# Nanobody variants against primosomal replication protein N

The starting design was a nanobody (VHH) with no reliably predicted placement on its target, primosomal replication protein N from Betaproteobacteria. All structures and binding effects described here were computed, not measured in a laboratory.

Target sequence: MNASAGAVPVNQVTLEARLAARSDLRFTPAGVAALDFQLAHESMQVEASGERRVACELAAIALGPLAKDLSAVAVGAQLRCRGFLARRYRTGTSVALHVNEFELMEGN

Starting nanobody: QVQLVETGGGLVQPGGSLRLSCTASGYTSVDALDNWVRQAPGKGLEWLSGIEVDSGNTYYVDSVKGRFTISRDNAKNTLYLQMNSLQPDDTAVYFCAREEGGSPYYGPDYWGQGTQVTVSS

The two are predicted to dock like this:
């Protein structure tokens, strides 16, 4: 029985953004690769009664083999990222995009 | 490697004030949350306050709100805790601790050695 219908809350984000900055690759105490980076997003959105340009930077994290892959991506590259929103730090209310897959976008 | 050094502890009378400092040296990241944590005699660690290095957003445990103020001087890479209206049960070793971003479930990556604060008549 697939329990996907209403069984768990949805937390999925797809975002197209430029890799604006990234830290050096580091490793957790358990030996998992980790990479912190910033995504810069711009788009036109319909909100309330009209179109508007939106822009933001969003903190992001990648863990494991994906972190190693992202550590090789040039700053400035256009990416499509998929992941989920969760806290940025163990404490506080800031959120980050926890990326679990990405692809380079053509034309950058 | 980041090293953290606390200063400013000491003996103070009830109702008094102290300002703790924590200077970081070595490699540092703007993707960090700096924290103050204390350990009273015979007790476990108690998180008190945090500040995000990049945004300046601050967080406090309820028991110190209004009495303690966390701040940073980013040019000096120094974290502060202004403690007012101190009472005997604030007596503890106070640690600064840094959590570098992107690893929200591991807790602070770096800890200072601590500075003693004693509130006594």
């Amino acid at each position: 029985m697939n329990a996907s219908a209403g069984a768990v809350p949805v937390n999925q984000v797809t975002l197209e953004a430029r890799l604006a900055a990234r830290s050096d690759l580091r490793f957790t105490p358990a030996g998992v690769a980790a990479l912190d980076f910033q995504l810069a997003h711009e788009s036109m959105q319909v909100e309330a009664s009209g179109e508007r340009r939106v822009a933001c930077e969003l903190a992001a994290i990648a863990l494991g083999p994906l972190a190693k892959d992202l550590s090789a991506v040039a700053v400035g590259a256009q990416l499509r990222c998929r992941g989920f929103l969760a806290r940025r730090y163990r404490t506080g209310t800031s959120v980050a995009l926890h990326v679990n897959e990405f692809e380079l976008m053509e034309g950058n | 490697q980041v090293q953290l050094v606390e200063t400013g502890g000491g003996l103070v009378q009830p109702g008094g004030s102290l300002r703790l400092s924590c200077t970081a040296s070595g490699y540092t990241s703007v993707d960090a949350l700096d924290n103050w944590v204390r350990q009273a005699p015979g007790k476990g660690l108690e998180w008190l306050s945090g500040i995000e290095v990049d945004s300046g957003n601050t967080y406090y445990v309820d028991s110190v709100k209004g009495r303690f103020t966390i701040s940073r001087d980013n040019a000096k890479n120094t974290l502060y805790l202004q403690m007012n209206s101190l009472q005997p049960d604030d007596t503890a070793v106070y640690f600064c601790a840094r959590e570098e971003g992107g690893s929200p479930y591991y807790g602070p990556d770096y800890w200072g050695q601590g500075t003693q604060v004693t509130v006594s008549s």

Numbering is sequential along each chain and follows no antibody scheme. Each round made one mutation in the reference, the best nanobody so far, and compared the two.

## 1. Glu52 to Tyr

Changing Glu52 to Tyr in CDR2 was predicted to weaken binding. An aromatic ring replaced a carboxylate, but neither version could be placed with confidence, so contacts offered no explanation.

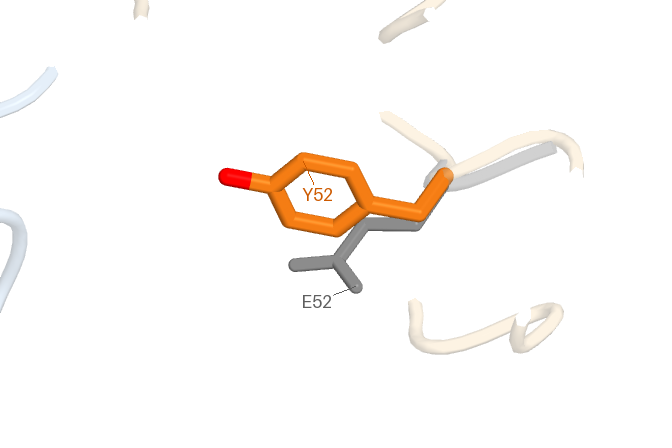
Glu52 to Tyr, with the old binder laid onto the new pose, the old side chain gray and the new one orange; target residues, blue in close-ups, are too distant to appear. Only one of the repeated predictions is pictured each time, with dashes for its possible hydrogen bonds; the text goes by what most predictions agree on, which may be fewer bonds.

## 2. Gly102 to Glu

Gly102 to Glu was computed to be unfavorable. It added bulk and charge to CDR3, but the pose remained uncertain and the cause unclear. The starting design stayed the reference.

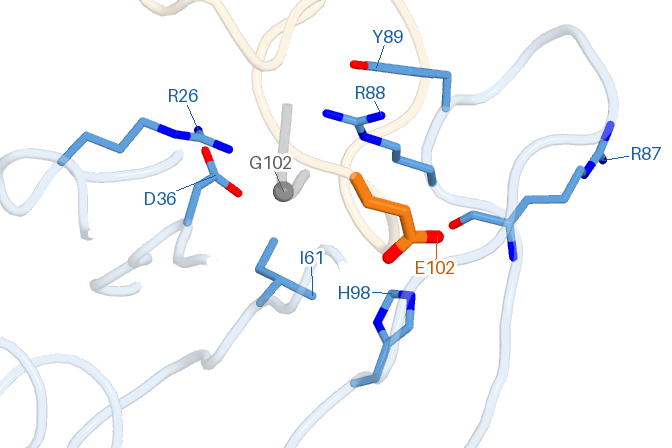
Gly102 to Glu, with target residues including Arg26, Asp36 and Arg88.

## 3. Leu33 to Met

With Leu33 to Met in CDR1, the modelled interface improved. The nanobody now took a defined pose, with Met33 resting against target Tyr89. The flexible, unbranched methionine may have fitted that aromatic ring better than leucine. This variant became the reference.

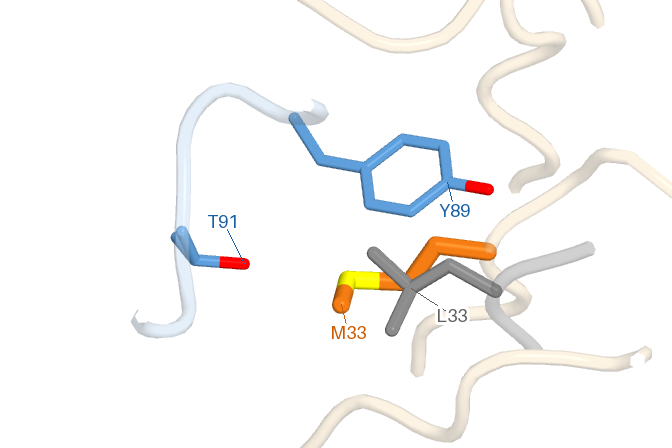
Leu33 to Met beside target Tyr89 and Thr91.

## 4. Ala32 to Ile

Ala32 to Ile in CDR1 left predicted binding about the same. Alanine had made a backbone hydrogen bond to target Tyr89, which isoleucine only grazed. Binder Asp31 gained packing against target Arg88, possibly offsetting the loss. Ala32 was kept.

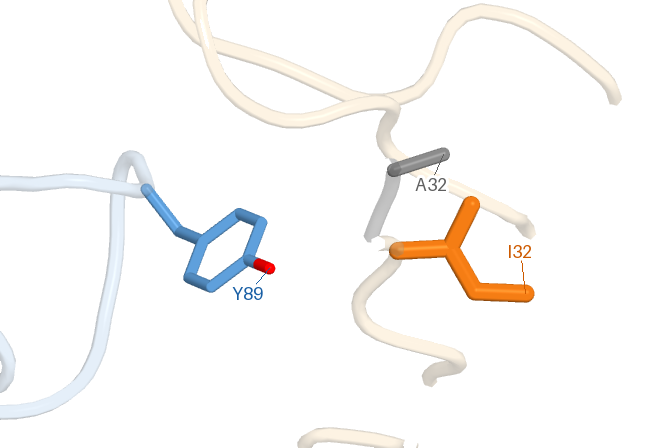
Ala32 to Ile beside target Tyr89.

## 5. Tyr27 to Leu

Tyr27 to Leu in CDR1 was computed to be neutral and was not adopted. The tyrosine had lain against target Arg26, whereas leucine found no consistent partner, suggesting that this packing contributed little.

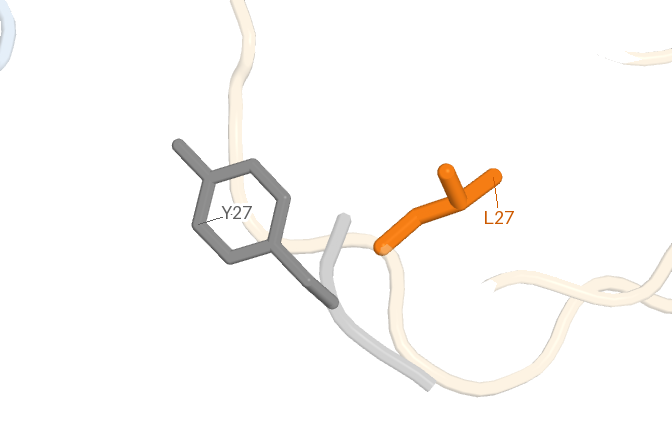
Tyr27 to Leu, with the old binder laid onto the new pose and no target residue near enough to draw.

## 6. Gly102 to Tyr

Gly102 to Tyr made little difference to predicted binding. Glycine had skimmed target Arg26, Thr28, Asp36, Ile61 and Leu63. In a shifted pose, tyrosine made a backbone hydrogen bond to target Asp36 and packed against Ile61 and Arg88.

Meanwhile, binder Tyr106 gained contact with target Thr28 but lost its hydrogen bond to the Arg87 backbone and its packing with Arg87 and Tyr89. Gains and losses apparently cancelled, and Gly102 stayed.

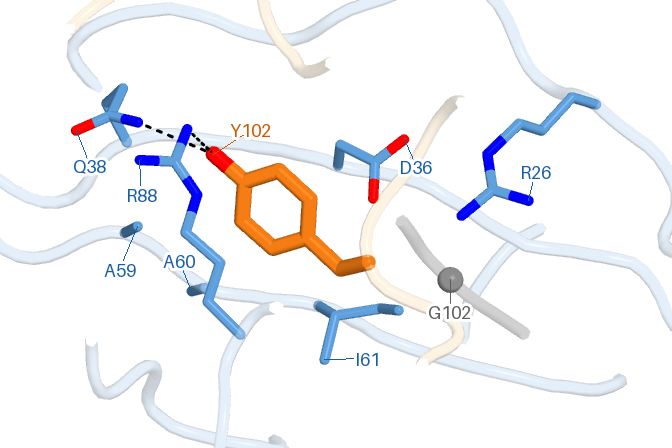
Gly102 to Tyr, with target residues including Asp36, Ile61 and Arg88.

## 7. Glu52 to Ser

The modelled interface deteriorated sharply with Glu52 to Ser. Glutamate had leaned against target Tyr89 and hydrogen-bonded to Ser94; with serine, the nanobody lost its defined pose. Since tyrosine had also fared poorly, the site probably depended on glutamate's combination of reach and charge. Glu52 was retained.

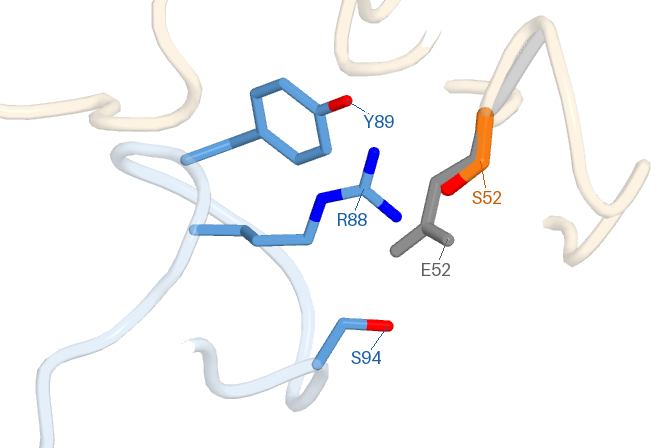
Glu52 to Ser, with the variant laid onto the earlier pose near target Arg88, Tyr89 and Ser94.

## 8. Asn35 to Asp

Asn35 to Asp in CDR1 was predicted to weaken binding and was dropped. Asparagine had only brushed target Thr91, yet the variant could not be placed reliably. So light a contact did not explain the result, though the added charge may have been poorly accommodated.

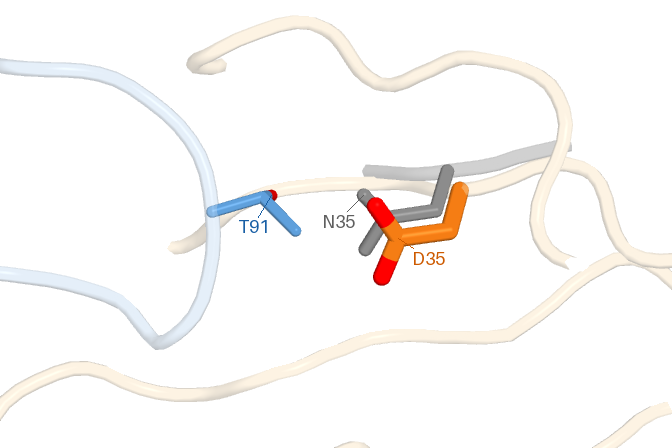
Asn35 to Asp beside target Thr91.

## 9. Gly101 to Glu

Gly101 to Glu in CDR3 was predicted to strengthen binding greatly. The backbone hydrogen bond to target Arg26 persisted, while the new side chain packed against target Ile61 and Arg88 and formed a salt bridge with the latter. These gains seemingly outweighed repulsion from nearby target Asp36. The variant, carrying Met33 and Glu101, became the reference.

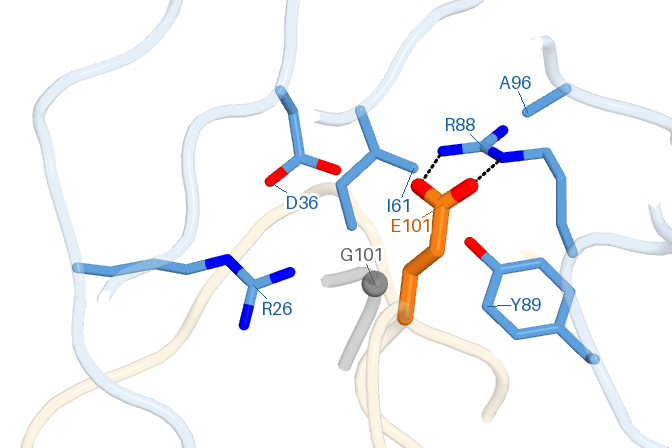
Gly101 to Glu, with target residues including Arg26, Asp36, Ile61 and Arg88.

## 10. Ser29 to Ala

The modelled interface held level with Ser29 to Ala in CDR1. Both residues made only glancing contact with target Arg26, so the hydroxyl appeared dispensable. The reference was unchanged.

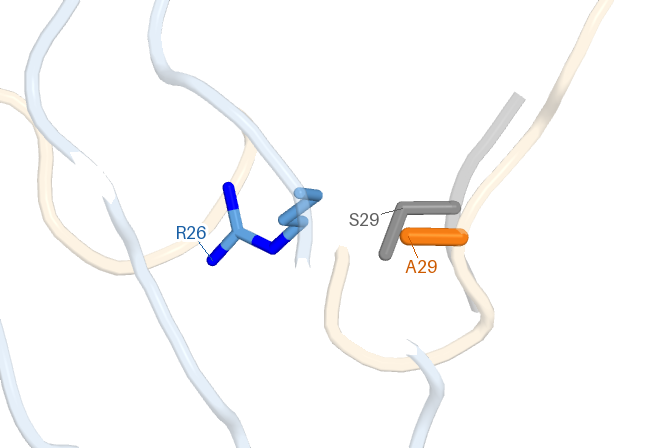
Ser29 to Ala beside target Arg26.

## 11. Tyr110 to Phe

Tyr110 to Phe in CDR3 had no clear computed effect. Either ring just reached target Pro29, and removing the hydroxyl cost no evident interaction. Tyr110 stayed.

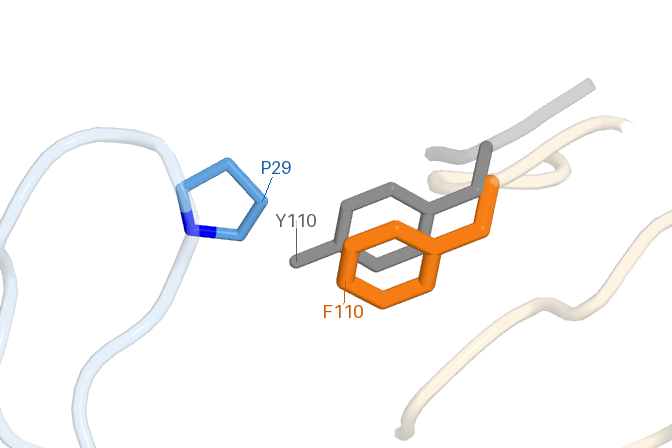
Tyr110 to Phe beside target Pro29.

## 12. Gly107 to Thr

Predicted binding was essentially unchanged by Gly107 to Thr in CDR3. Glycine's faint contact with target Arg90 disappeared, and threonine made no lasting contact of its own, suggesting a peripheral position. The mutation was not carried forward.

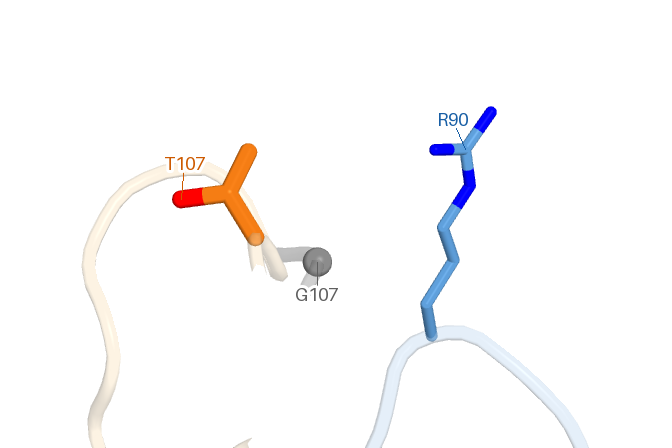
Gly107 to Thr beside target Arg90.

## 13. Glu101 to Trp

Glu101 to Trp was computed to be unfavorable. The indole packed against target Ile61, Arg88, Tyr89 and Ala96, but the salt bridge to Arg88 and the backbone hydrogen bond to Arg26 were gone.

Elsewhere, binder Pro104 gained packing with target Thr28. However, binder Glu100 lost its salt bridge to target Arg26, and binder Asp31 and Asp109 lost their packing with target Asp36 and Pro29, respectively. The bulky ring probably disturbed more than it added, and Glu101 was kept.

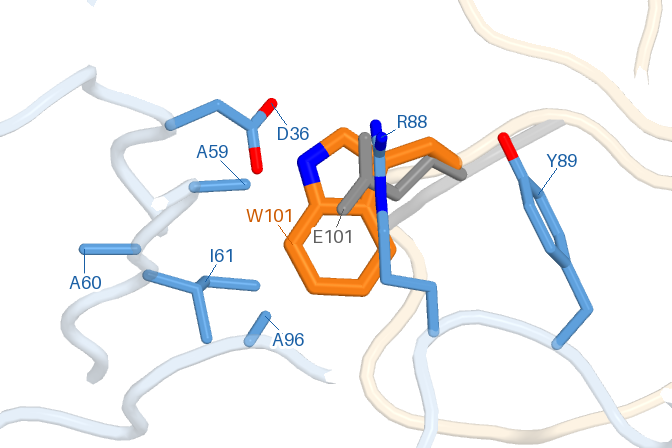
Glu101 to Trp, with the old binder laid onto the new pose near target Ile61, Arg88, Tyr89 and Ala96.

## 14. Glu99 to Asn

Glu99 to Asn in CDR3 was predicted to weaken binding severely. Glutamate had sat against target Tyr89 and hydrogen-bonded to the backbone of Arg90. With asparagine the pose became uncertain, perhaps because the shorter, neutral side chain could not maintain that bond. Glu99 remained.

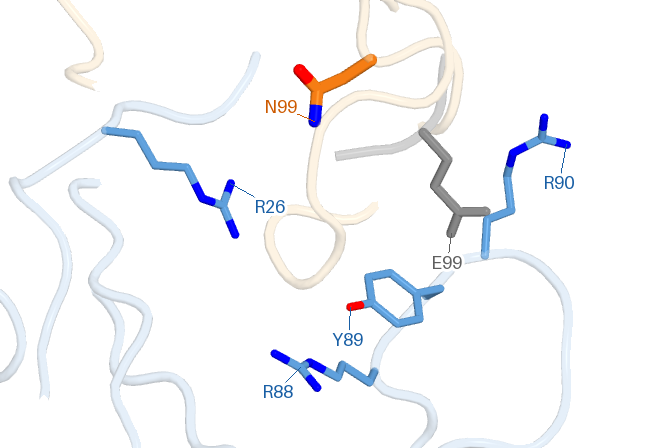
Glu99 to Asn among target Arg26, Arg88, Tyr89 and Arg90.

## 15. Glu101 to Val

With Glu101 to Val, the modelled interface deteriorated greatly. Valine preserved the backbone hydrogen bond to target Arg26 and packed against Asp36, Ile61, Arg88 and Tyr89, but could not form a salt bridge. Glycine, tryptophan and valine all trailed glutamate, pointing to charge pairing with target Arg88 as its likely advantage. The reference stood.

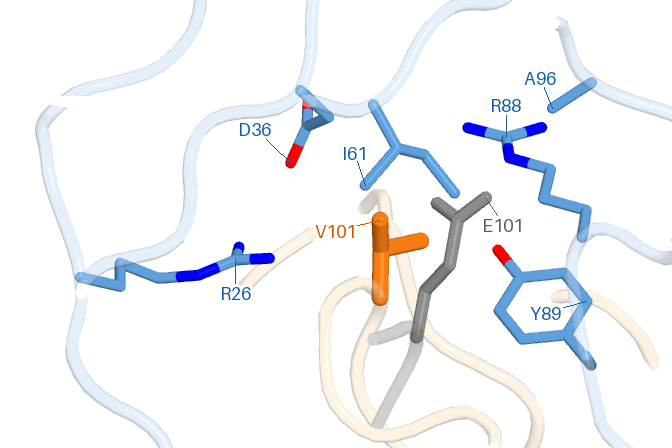
Glu101 to Val, with target residues including Asp36, Ile61, Arg88 and Tyr89.

## 16. Gly102 to Ala

Gly102 to Ala was computed to be strongly unfavorable and was discarded. Alanine kept glycine's light contacts with target Arg26, Thr28, Ile61 and Leu63 and also brushed Ala34 and Asp36, while binder Asp109 lost its packing with target Pro29.

These changes hardly accounted for so large an effect. Glycine may have suited the loop's shape in this pose: in earlier references, glutamate had fared worse and tyrosine had broken even only with a shifted pose.

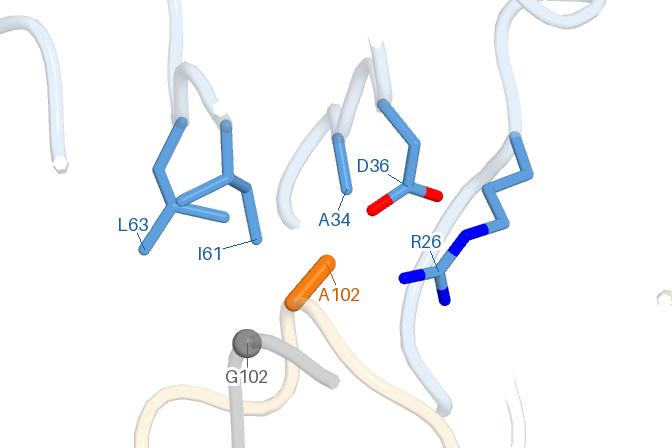
Gly102 to Ala among target Arg26, Ala34, Asp36, Ile61 and Leu63.

## 17. Asp31 to Ser

Asp31 to Ser in CDR1 was predicted to strengthen binding. Aspartate had hydrogen-bonded to target Ser23 and formed a salt bridge with Arg88, but it also pressed against the like-charged target Asp36. Serine gave up the first two interactions, stayed against Asp36 and hydrogen-bonded to it, while binder Glu52 gained a salt bridge with target Arg88. Relieving the repulsion while Arg88 found another partner plausibly explained the gain. The mutation was adopted.

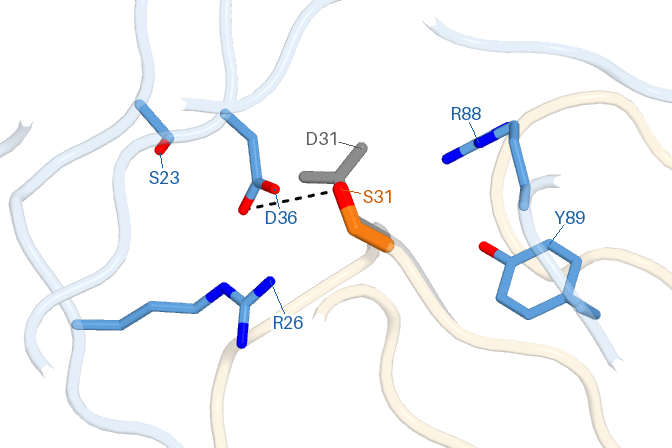
Asp31 to Ser, with target residues including Ser23, Asp36 and Arg88.

## The best design

The top-ranked variant combined Asp31 to Ser, Leu33 to Met and Gly101 to Glu. It was predicted to bind far better than the start, although confidence in its modelled interface was only moderate.

Final nanobody: QVQLVETGGGLVQPGGSLRLSCTASGYTSVSAMDNWVRQAPGKGLEWLSGIEVDSGNTYYVDSVKGRFTISRDNAKNTLYLQMNSLQPDDTAVYFCAREEEGSPYYGPDYWGQGTQVTVSS

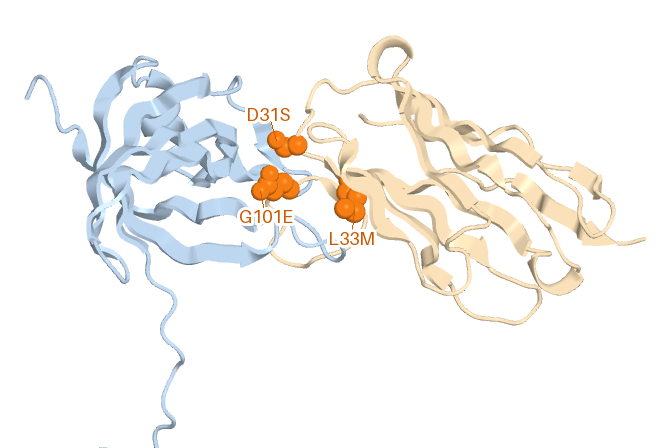
The whole complex, with the target pale blue, the binder pale orange and side chains that differ from the start as orange spheres.

## What this target wants from a binder

The predictions favored a binder that surrounded the target's Arg87 to Ser94 segment, especially Arg88 and Tyr89, with well-placed glutamates. Binder Glu52 and Glu101 paired with target Arg88, binder Glu99 hydrogen-bonded to the target's Arg90 backbone, and all of them packed against Tyr89. Every replacement tried for these glutamates was computed to be unfavorable. Also favored were a flexible hydrophobic methionine at binder position 33, a small neutral hydrogen-bonding residue at 31 facing target Asp36, and glycine at 102 in this pose.

Other binder residues made contacts but were not tested by mutation. Tyr106 lay against target Arg87, Tyr89 and Arg90, while Trp47 and Tyr59 met target Thr91 and Gly92. Binder Asp54 and Glu100 formed salt bridges with target Arg88 and Arg26, respectively.

The substitutions tried at binder positions 27, 29, 32, 107 and 110 made little predicted difference. The predictions argued against aspartate at 31 or 35, alanine or glutamate at 102, and trading the salt bridge at 101 for hydrophobic packing.